Target, an anti-sigma factor antagonist from a Pseudonocardiales bacterium: MVAEGAPGLPIHPGSSAEPLNYVDNGLLSVDVHQMAQGVLAIYIAGELDMLTGPPLQDRLEELLATRPGRVIIDLSGVSFMGSTGLSVLICARQNAIATGTTLQLSGTSGRAVTVPLEVTGLNQLFEILPTPPTIGCEHR

Starting nanobody: EVQLQASGGGLVQAGGSLRLSCAASRSIFSIPFRGWYRQAPGKQRELVASIIMESITIYPDSVKGRFAISRDNAENTVYLQMNSLKPEDTAVYYCNTFDDSGDVFWGQGTQVTVSS

A model of the two together, with the target as the first chain:
């Protein structure tokens, strides 16, 4: 049901929310948690640019292909965002529309994220949550 | 370094139209963002249109339905079509871009004056 051409994603049906370290290349990390059935929180940390954007985009496409009901992308750990980061967010939005997924952003108050979003007006295209989602079960 | 130049401004009667152009000094077709801003005397510079990638456009309510941004993929040029102009649209109009260096590049502006 949840594995639409992406085996091992989600990790374990019926499991409590667990961190998923998809990519950790020293420049960007992606930590995926299933907060509830059909609800994913994706925590991104590091520099989002031409080097790190494409693998992040691929990972987000994988996650959205499982057709979750809701995805929250948390950007509070992002220390730098170039224009490739705009493309990644737009592509995630378009994919979420195609899969019927509610896509939300959080953690957008840091300067590295606020400036790119405001300069481009991209903040007008996203539902932005006032607080990051709380991860309650990180002890697996 | 990228230099941008906005052109096409001028004096126009309320209700009229203008088309602005923004040319880049070198190829920037791979950069996904292009924007138009304006600044009236005594006011902050404000976004009036942006285009992201090929076709995602953003407009503030003050110009939505009246302004249209487009880009020419082959010519390194972005356009702003301004219709149904009002005196409050009087401003210097600037184009900009934002790349993977994290820098925002601003062009020199073009004056638009809308008379009643």

The site combines a helical stretch of the target at S83–Q94, a hydrophobic patch spanning P116–L125, and loop residues D49, M50 and F80–G82. Both chains are numbered sequentially, without an antibody numbering scheme. Every structure and outcome here is computed rather than measured. Each design edits the parent sequence, the best nanobody so far, and is compared with it.

## Design 1

The edits are F33→L + I56→L. In CDR1, F33 rests on target V119 and T120, while I56 in CDR2 touches target I90. The pair is predicted to be harmful. L33 moves to target S83, L86 and L122, and L56 to Q94. Binder S50 loses its hydrogen bond to the T120 backbone, which may contribute.

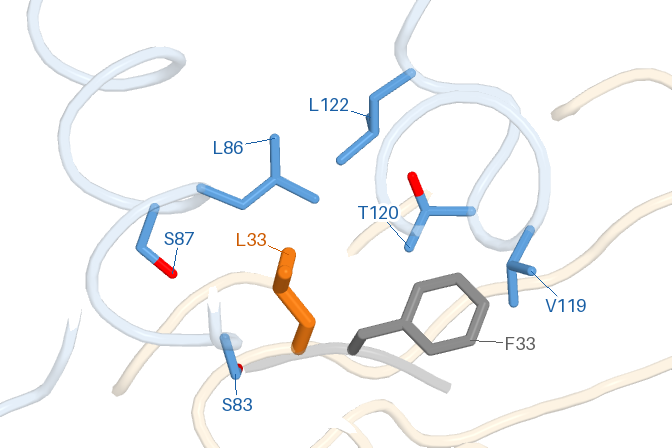
F33→L near target S83, L86, V119, T120 and L122, with the old side chain gray, the new one orange and target residues blue. Throughout, dashed lines are the polar contacts of just the one model drawn; the discussion ignores those that don't recur across predictions.

## Design 2

P32→T + S50→R replaces a CDR1 proline lying against target S83 and the CDR2 serine bonded to target T120. This is predicted to be very harmful. R50 keeps the bond, but T32 has no lasting contact and binder I56 leaves target I90. The long arginine may displace CDR2, though neither edit is isolated.

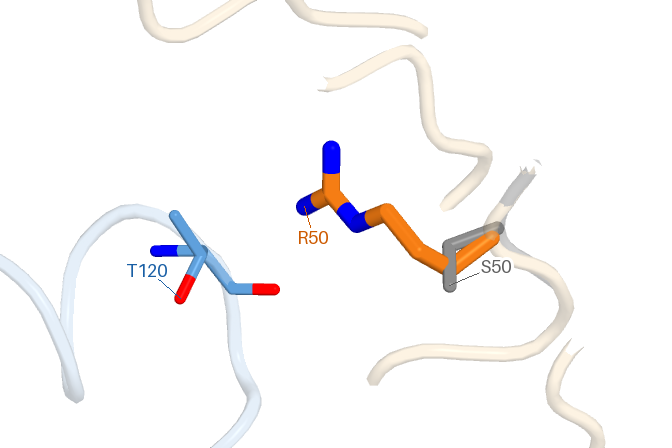
S50→R beside target T120, with the old binder overlaid on the new pose.

## Design 3

F33→N + S50→P + I52→P changes residues that meet target V119 and T120, the T120 backbone, and L122, respectively. The combination is predicted to be severely harmful. No reliable binding arrangement emerges. Asparagine removes hydrophobic surface, and two prolines may distort the CDR2 strand.

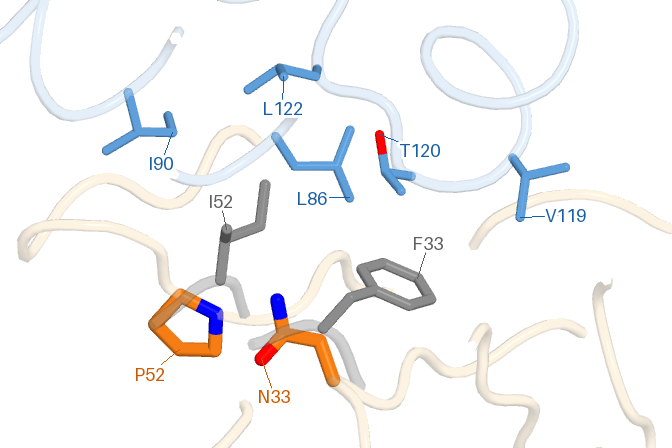
F33→N and I52→P overlaid on the parent's pose, near target I90, V119, T120 and L122.

## Design 4

In S50→E + I56→V, the serine bonded to target T120 and the isoleucine on target I90 are replaced. Together they are predicted to be harmful. Both new residues only graze those partners. Charged glutamate cannot donate serine's hydrogen bond, and valine may be too short.

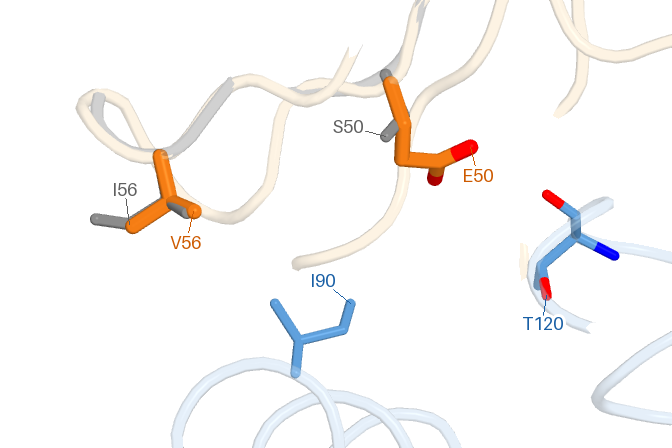
S50→E and I56→V near target T120 and I90, with the old binder overlaid on the new pose.

## Design 5

Next comes I52→V + I56→L + D99→T. The isoleucines touch target L122 and I90, and D99 in CDR3 forms a backbone-to-backbone hydrogen bond with target S83. The set is predicted to be helpful and becomes the parent sequence. V52 covers both I90 and L122, L56 reaches target L125, and T99 keeps the bond. Better hydrophobic fit is plausible, but no single edit can take the credit.

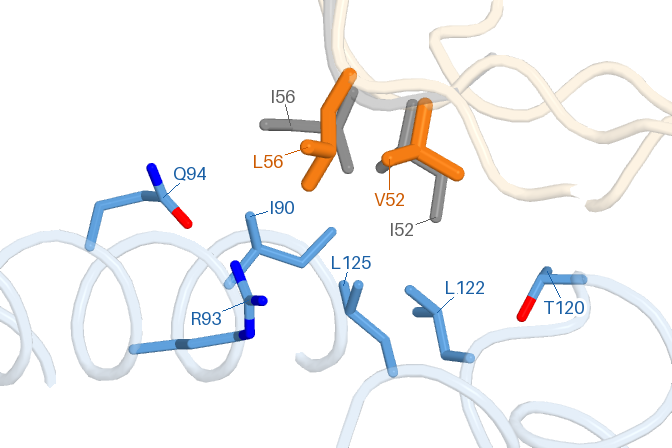
I52→V and I56→L among target I90, L122 and L125.

## Design 6

F33→L stands alone, replacing a ring that now touches target S83, L86, I90 and T120. It is predicted to be harmful. L33 meets L86, I90 and L122, and its backbone bonds to S83. However, binder S50 loses its bond to T120, and framework Y37 trades bonds to target E118 and V119 for one to T120. In this background, those losses may outweigh the gains.

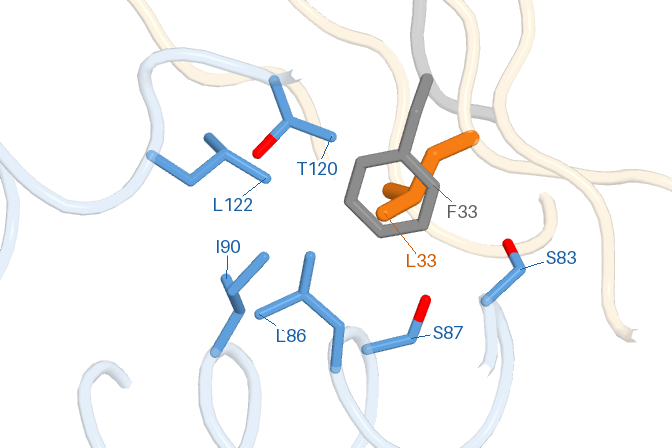
F33→L among target S83, L86, I90, T120 and L122.

## Design 7

P32→A replaces a proline that only brushes target S87. The edit is predicted to be helpful and is carried forward. A32 itself hardly touches the target, but binder I31 gains packing on target M50 and a backbone hydrogen bond to S83, while binder F33 leaves S83, L86 and I90. A small, less constrained residue probably lets CDR1 resettle.

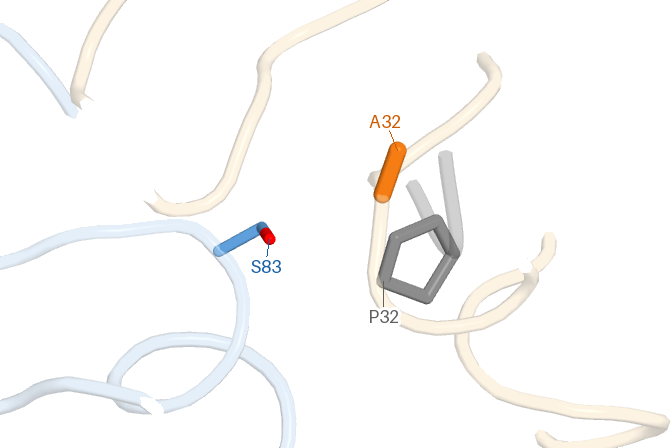
P32→A near target S83, with the old binder overlaid on the new pose.

## Design 8

I31→Y + F98→L alters that isoleucine on target M50 and the CDR3 ring spanning target G82, S83, L86, P116 and T120. The result is predicted to be very harmful. Y31 only skims S83, and L98 no longer reaches P116 or T120. Leucine may be too small to bridge the site, though either edit could be responsible.

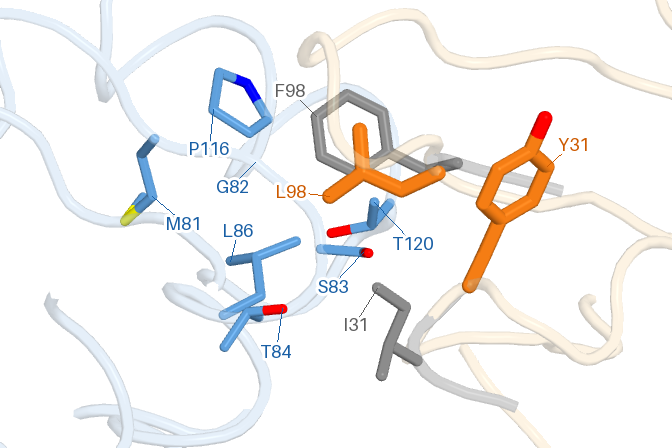
I31→Y and F98→L near target G82, S83, L86, P116 and T120.

## Design 9

With I31→D + F33→L, the residues replaced pack on target M50 and on target T120 and L122, respectively. This pairing is predicted to be harmful. D31 retains the backbone bond to target S83 but loses M50, and L33 trades T120 for S83 and L86. Lost packing at M50 is one possible cause.

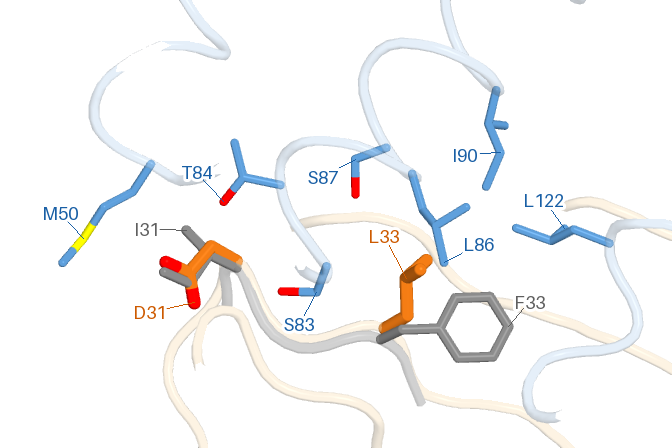
I31→D and F33→L near target M50, S83, L86 and L122.

## Design 10

I31→D now appears alone, again replacing the isoleucine on target M50. By itself it is predicted to be harmful. The backbone bond to target S83 survives and only the M50 contact disappears, suggesting that methionine favors an aliphatic partner over a carboxylate.

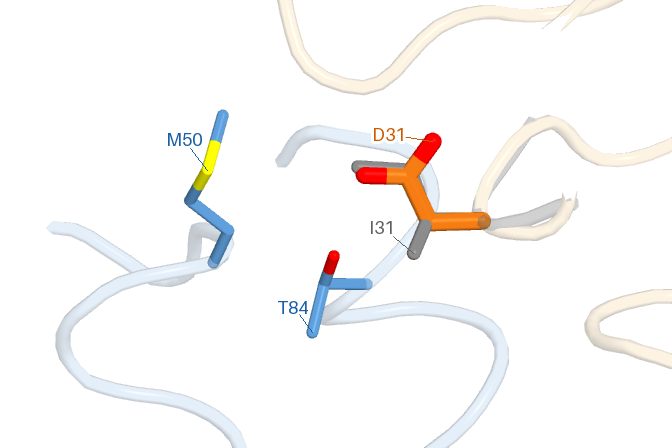
I31→D beside target M50 and T84.

## Design 11

T57→L changes a CDR2 residue whose backbone hydrogen-bonds to target Q94. The swap is predicted to be harmful. L57 makes no persistent contact, and binder L47 and I58 lose target G121 and R93, respectively. Threonine's branched side chain may help hold the strand in position.

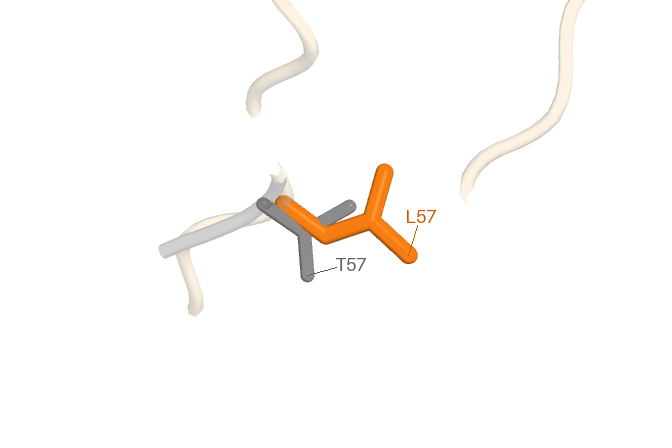
T57→L, with no target residue close enough to be drawn.

## Design 12

The edits are L56→F + F98→Y + D100→Y. L56 lies on target S87, I90 and C91, and F98 spans the site. D100 in CDR3 hydrogen-bonds to the backbones of target M50, S83 and T84 and to the T84 side chain. The trio is predicted to be strongly harmful. Y98 preserves its packing and adds a bond to the target M81 backbone, but F56 makes only glancing contact and Y100 loses most of aspartate's bonds. Those two losses are the likelier causes.

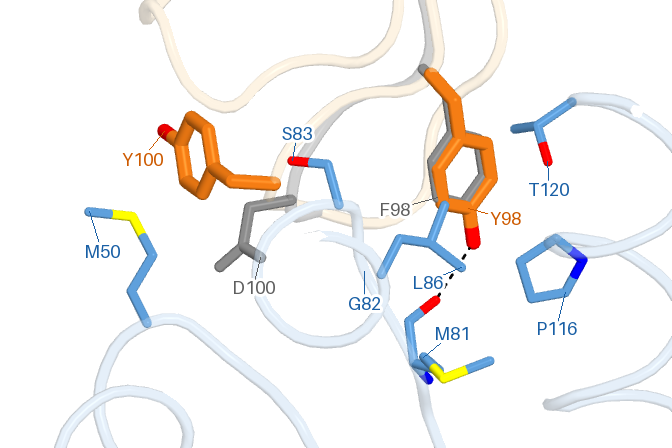
F98→Y and D100→Y near target M50, M81, S83, L86 and P116.

## Design 13

D100→K reverses the charge of the residue bonded to target M50, S83 and T84. It is predicted to be very harmful. K100 keeps only M50 packing and its own backbone bond to S83, and binder I31 loses its contacts. Aspartate probably accepts hydrogen bonds from exposed backbone NH groups at the start of the helix, which lysine's side chain cannot do.

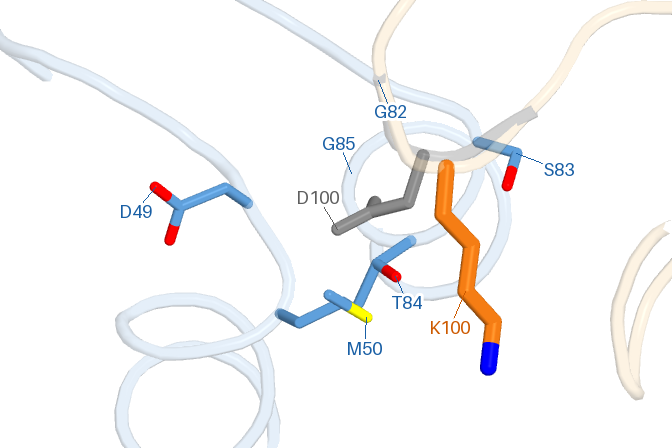
D100→K near target D49, M50, S83 and T84.

## Design 14

F98→E substitutes an acid for the ring on target G82, S83, L86, P116 and T120. The effect is predicted to be severely harmful. The nanobody finds no dependable placement, probably because burying a charge in this largely nonpolar spot is costly.

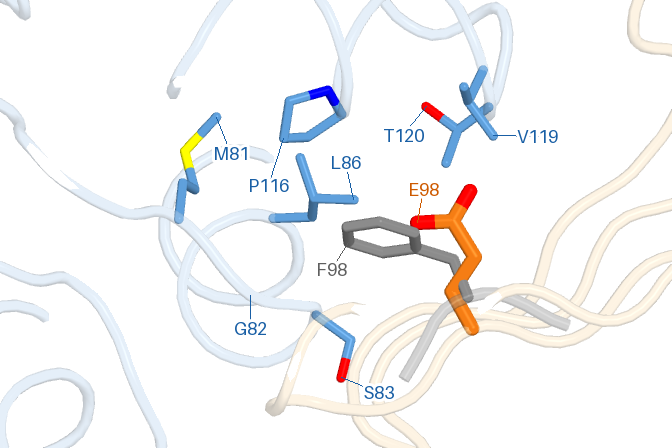
F98→E overlaid on the parent's pose, among target G82, L86, P116 and T120.

## Design 15

F33→L + S101→D changes the ring on target T120 and L122 and a CDR3 serine grazing target F80. The edits are predicted to be harmful. L33 touches target L86 and L122, while D101 stays marginal. Binder T57 loses its bond to target Q94, so a shift in CDR2 may contribute.

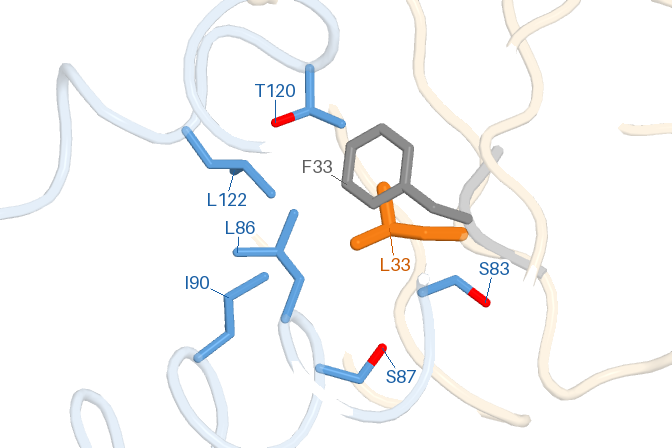
F33→L near target L86, T120 and L122.

## Design 16

F29→S + F33→L replaces two CDR1 rings: F29 has no stable target contact, and F33 lies on target T120 and L122. The pair is predicted to be helpful and becomes the parent sequence. S29 remains uninvolved, and L33 packs on target L86 and T120 with no contacts changed elsewhere. The contacts do not explain the gain well. Serine may reshape the loop to suit leucine, but F29→S is never tested alone.

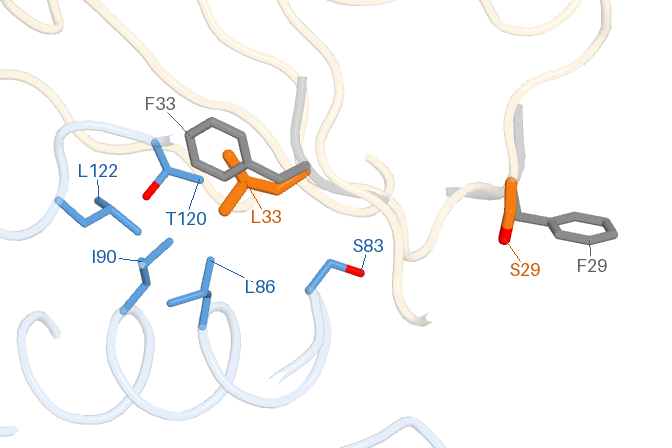
F29→S + F33→L, with target S83, L86, I90, T120 and L122 drawn.

## Design 17

A32→H enlarges a residue that just brushes target S83. This is predicted to be harmful. H32 gains no real contact, while binder L33 loses target T120 and binder T57 loses target Q94. The added bulk may nudge the nanobody out of position.

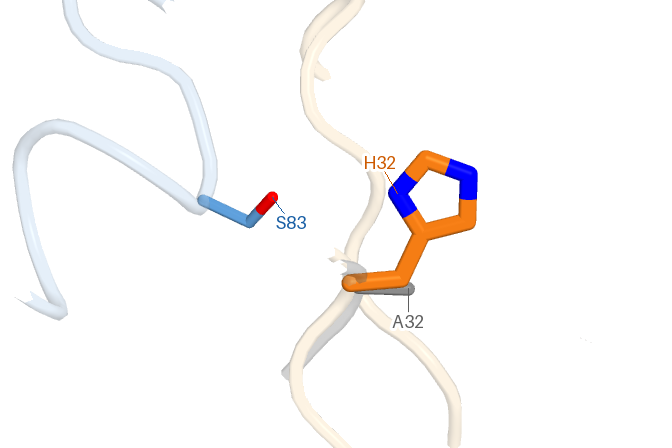
A32→H near target S83.

## Design 18

L56→I + I58→Y + G102→S spans CDR2 and CDR3. L56 touches target S87, I90 and C91, I58 covers target I90, R93, L122 and L125, and G102 grazes target F80. The combination is predicted to be very harmful. S102 gains F80 packing and a bond to the target M81 backbone, but I56 loses S87 and Y58 retains only L125. Tyrosine may fit poorly here, although the edits are not separated.

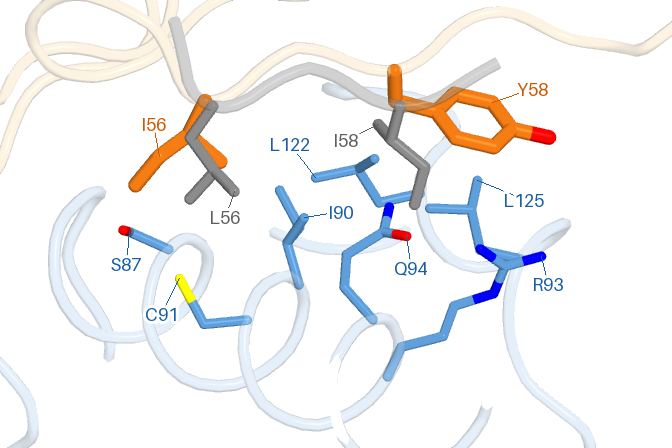
L56→I and I58→Y among target S87, I90, R93, L122 and L125.

## What the predictions favor

The best sequence is design 16, carrying F29→S + P32→A + F33→L + I52→V + I56→L + D99→T. It is predicted to be far better than the start, with a confidently modelled interface.

Final nanobody: EVQLQASGGGLVQAGGSLRLSCAASRSISSIALRGWYRQAPGKQRELVASIVMESLTIYPDSVKGRFAISRDNAENTVYLQMNSLKPEDTAVYYCNTFTDSGDVFWGQGTQVTVSS

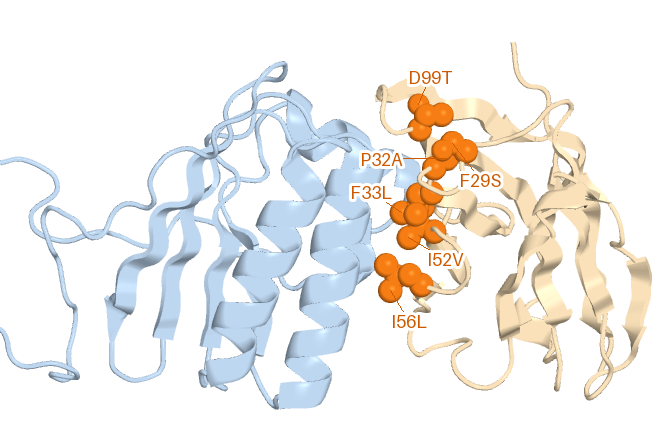
The final complex, with the target pale blue, the nanobody pale orange and side chains that differ from the start as orange spheres.

The predictions favor two CDR3 anchors: an aromatic F98 bridging target G82, L86 and P116, and D100 accepting hydrogen bonds around target M50, S83 and T84. Aliphatic binder residues surround them, with I31 on target M50, V52 and L56 along target S87–C91, and I58 over target I90, L122 and L125. Hydrogen bonds from binder Y37, N96, T57 and T99 reach target T120, V119, Q94 and S83, respectively.

Binder position 32 does best as a small alanine, while leucine on target L86 and T120 at position 33 is favored only alongside S29. The clearest things to avoid are an acid at binder 31 or 98, lysine at 100, histidine at 32 and leucine at 57. Charge or proline at binder 50 and aromatic rings at 56 or 58 also look unfavorable, though that evidence comes only from combined edits.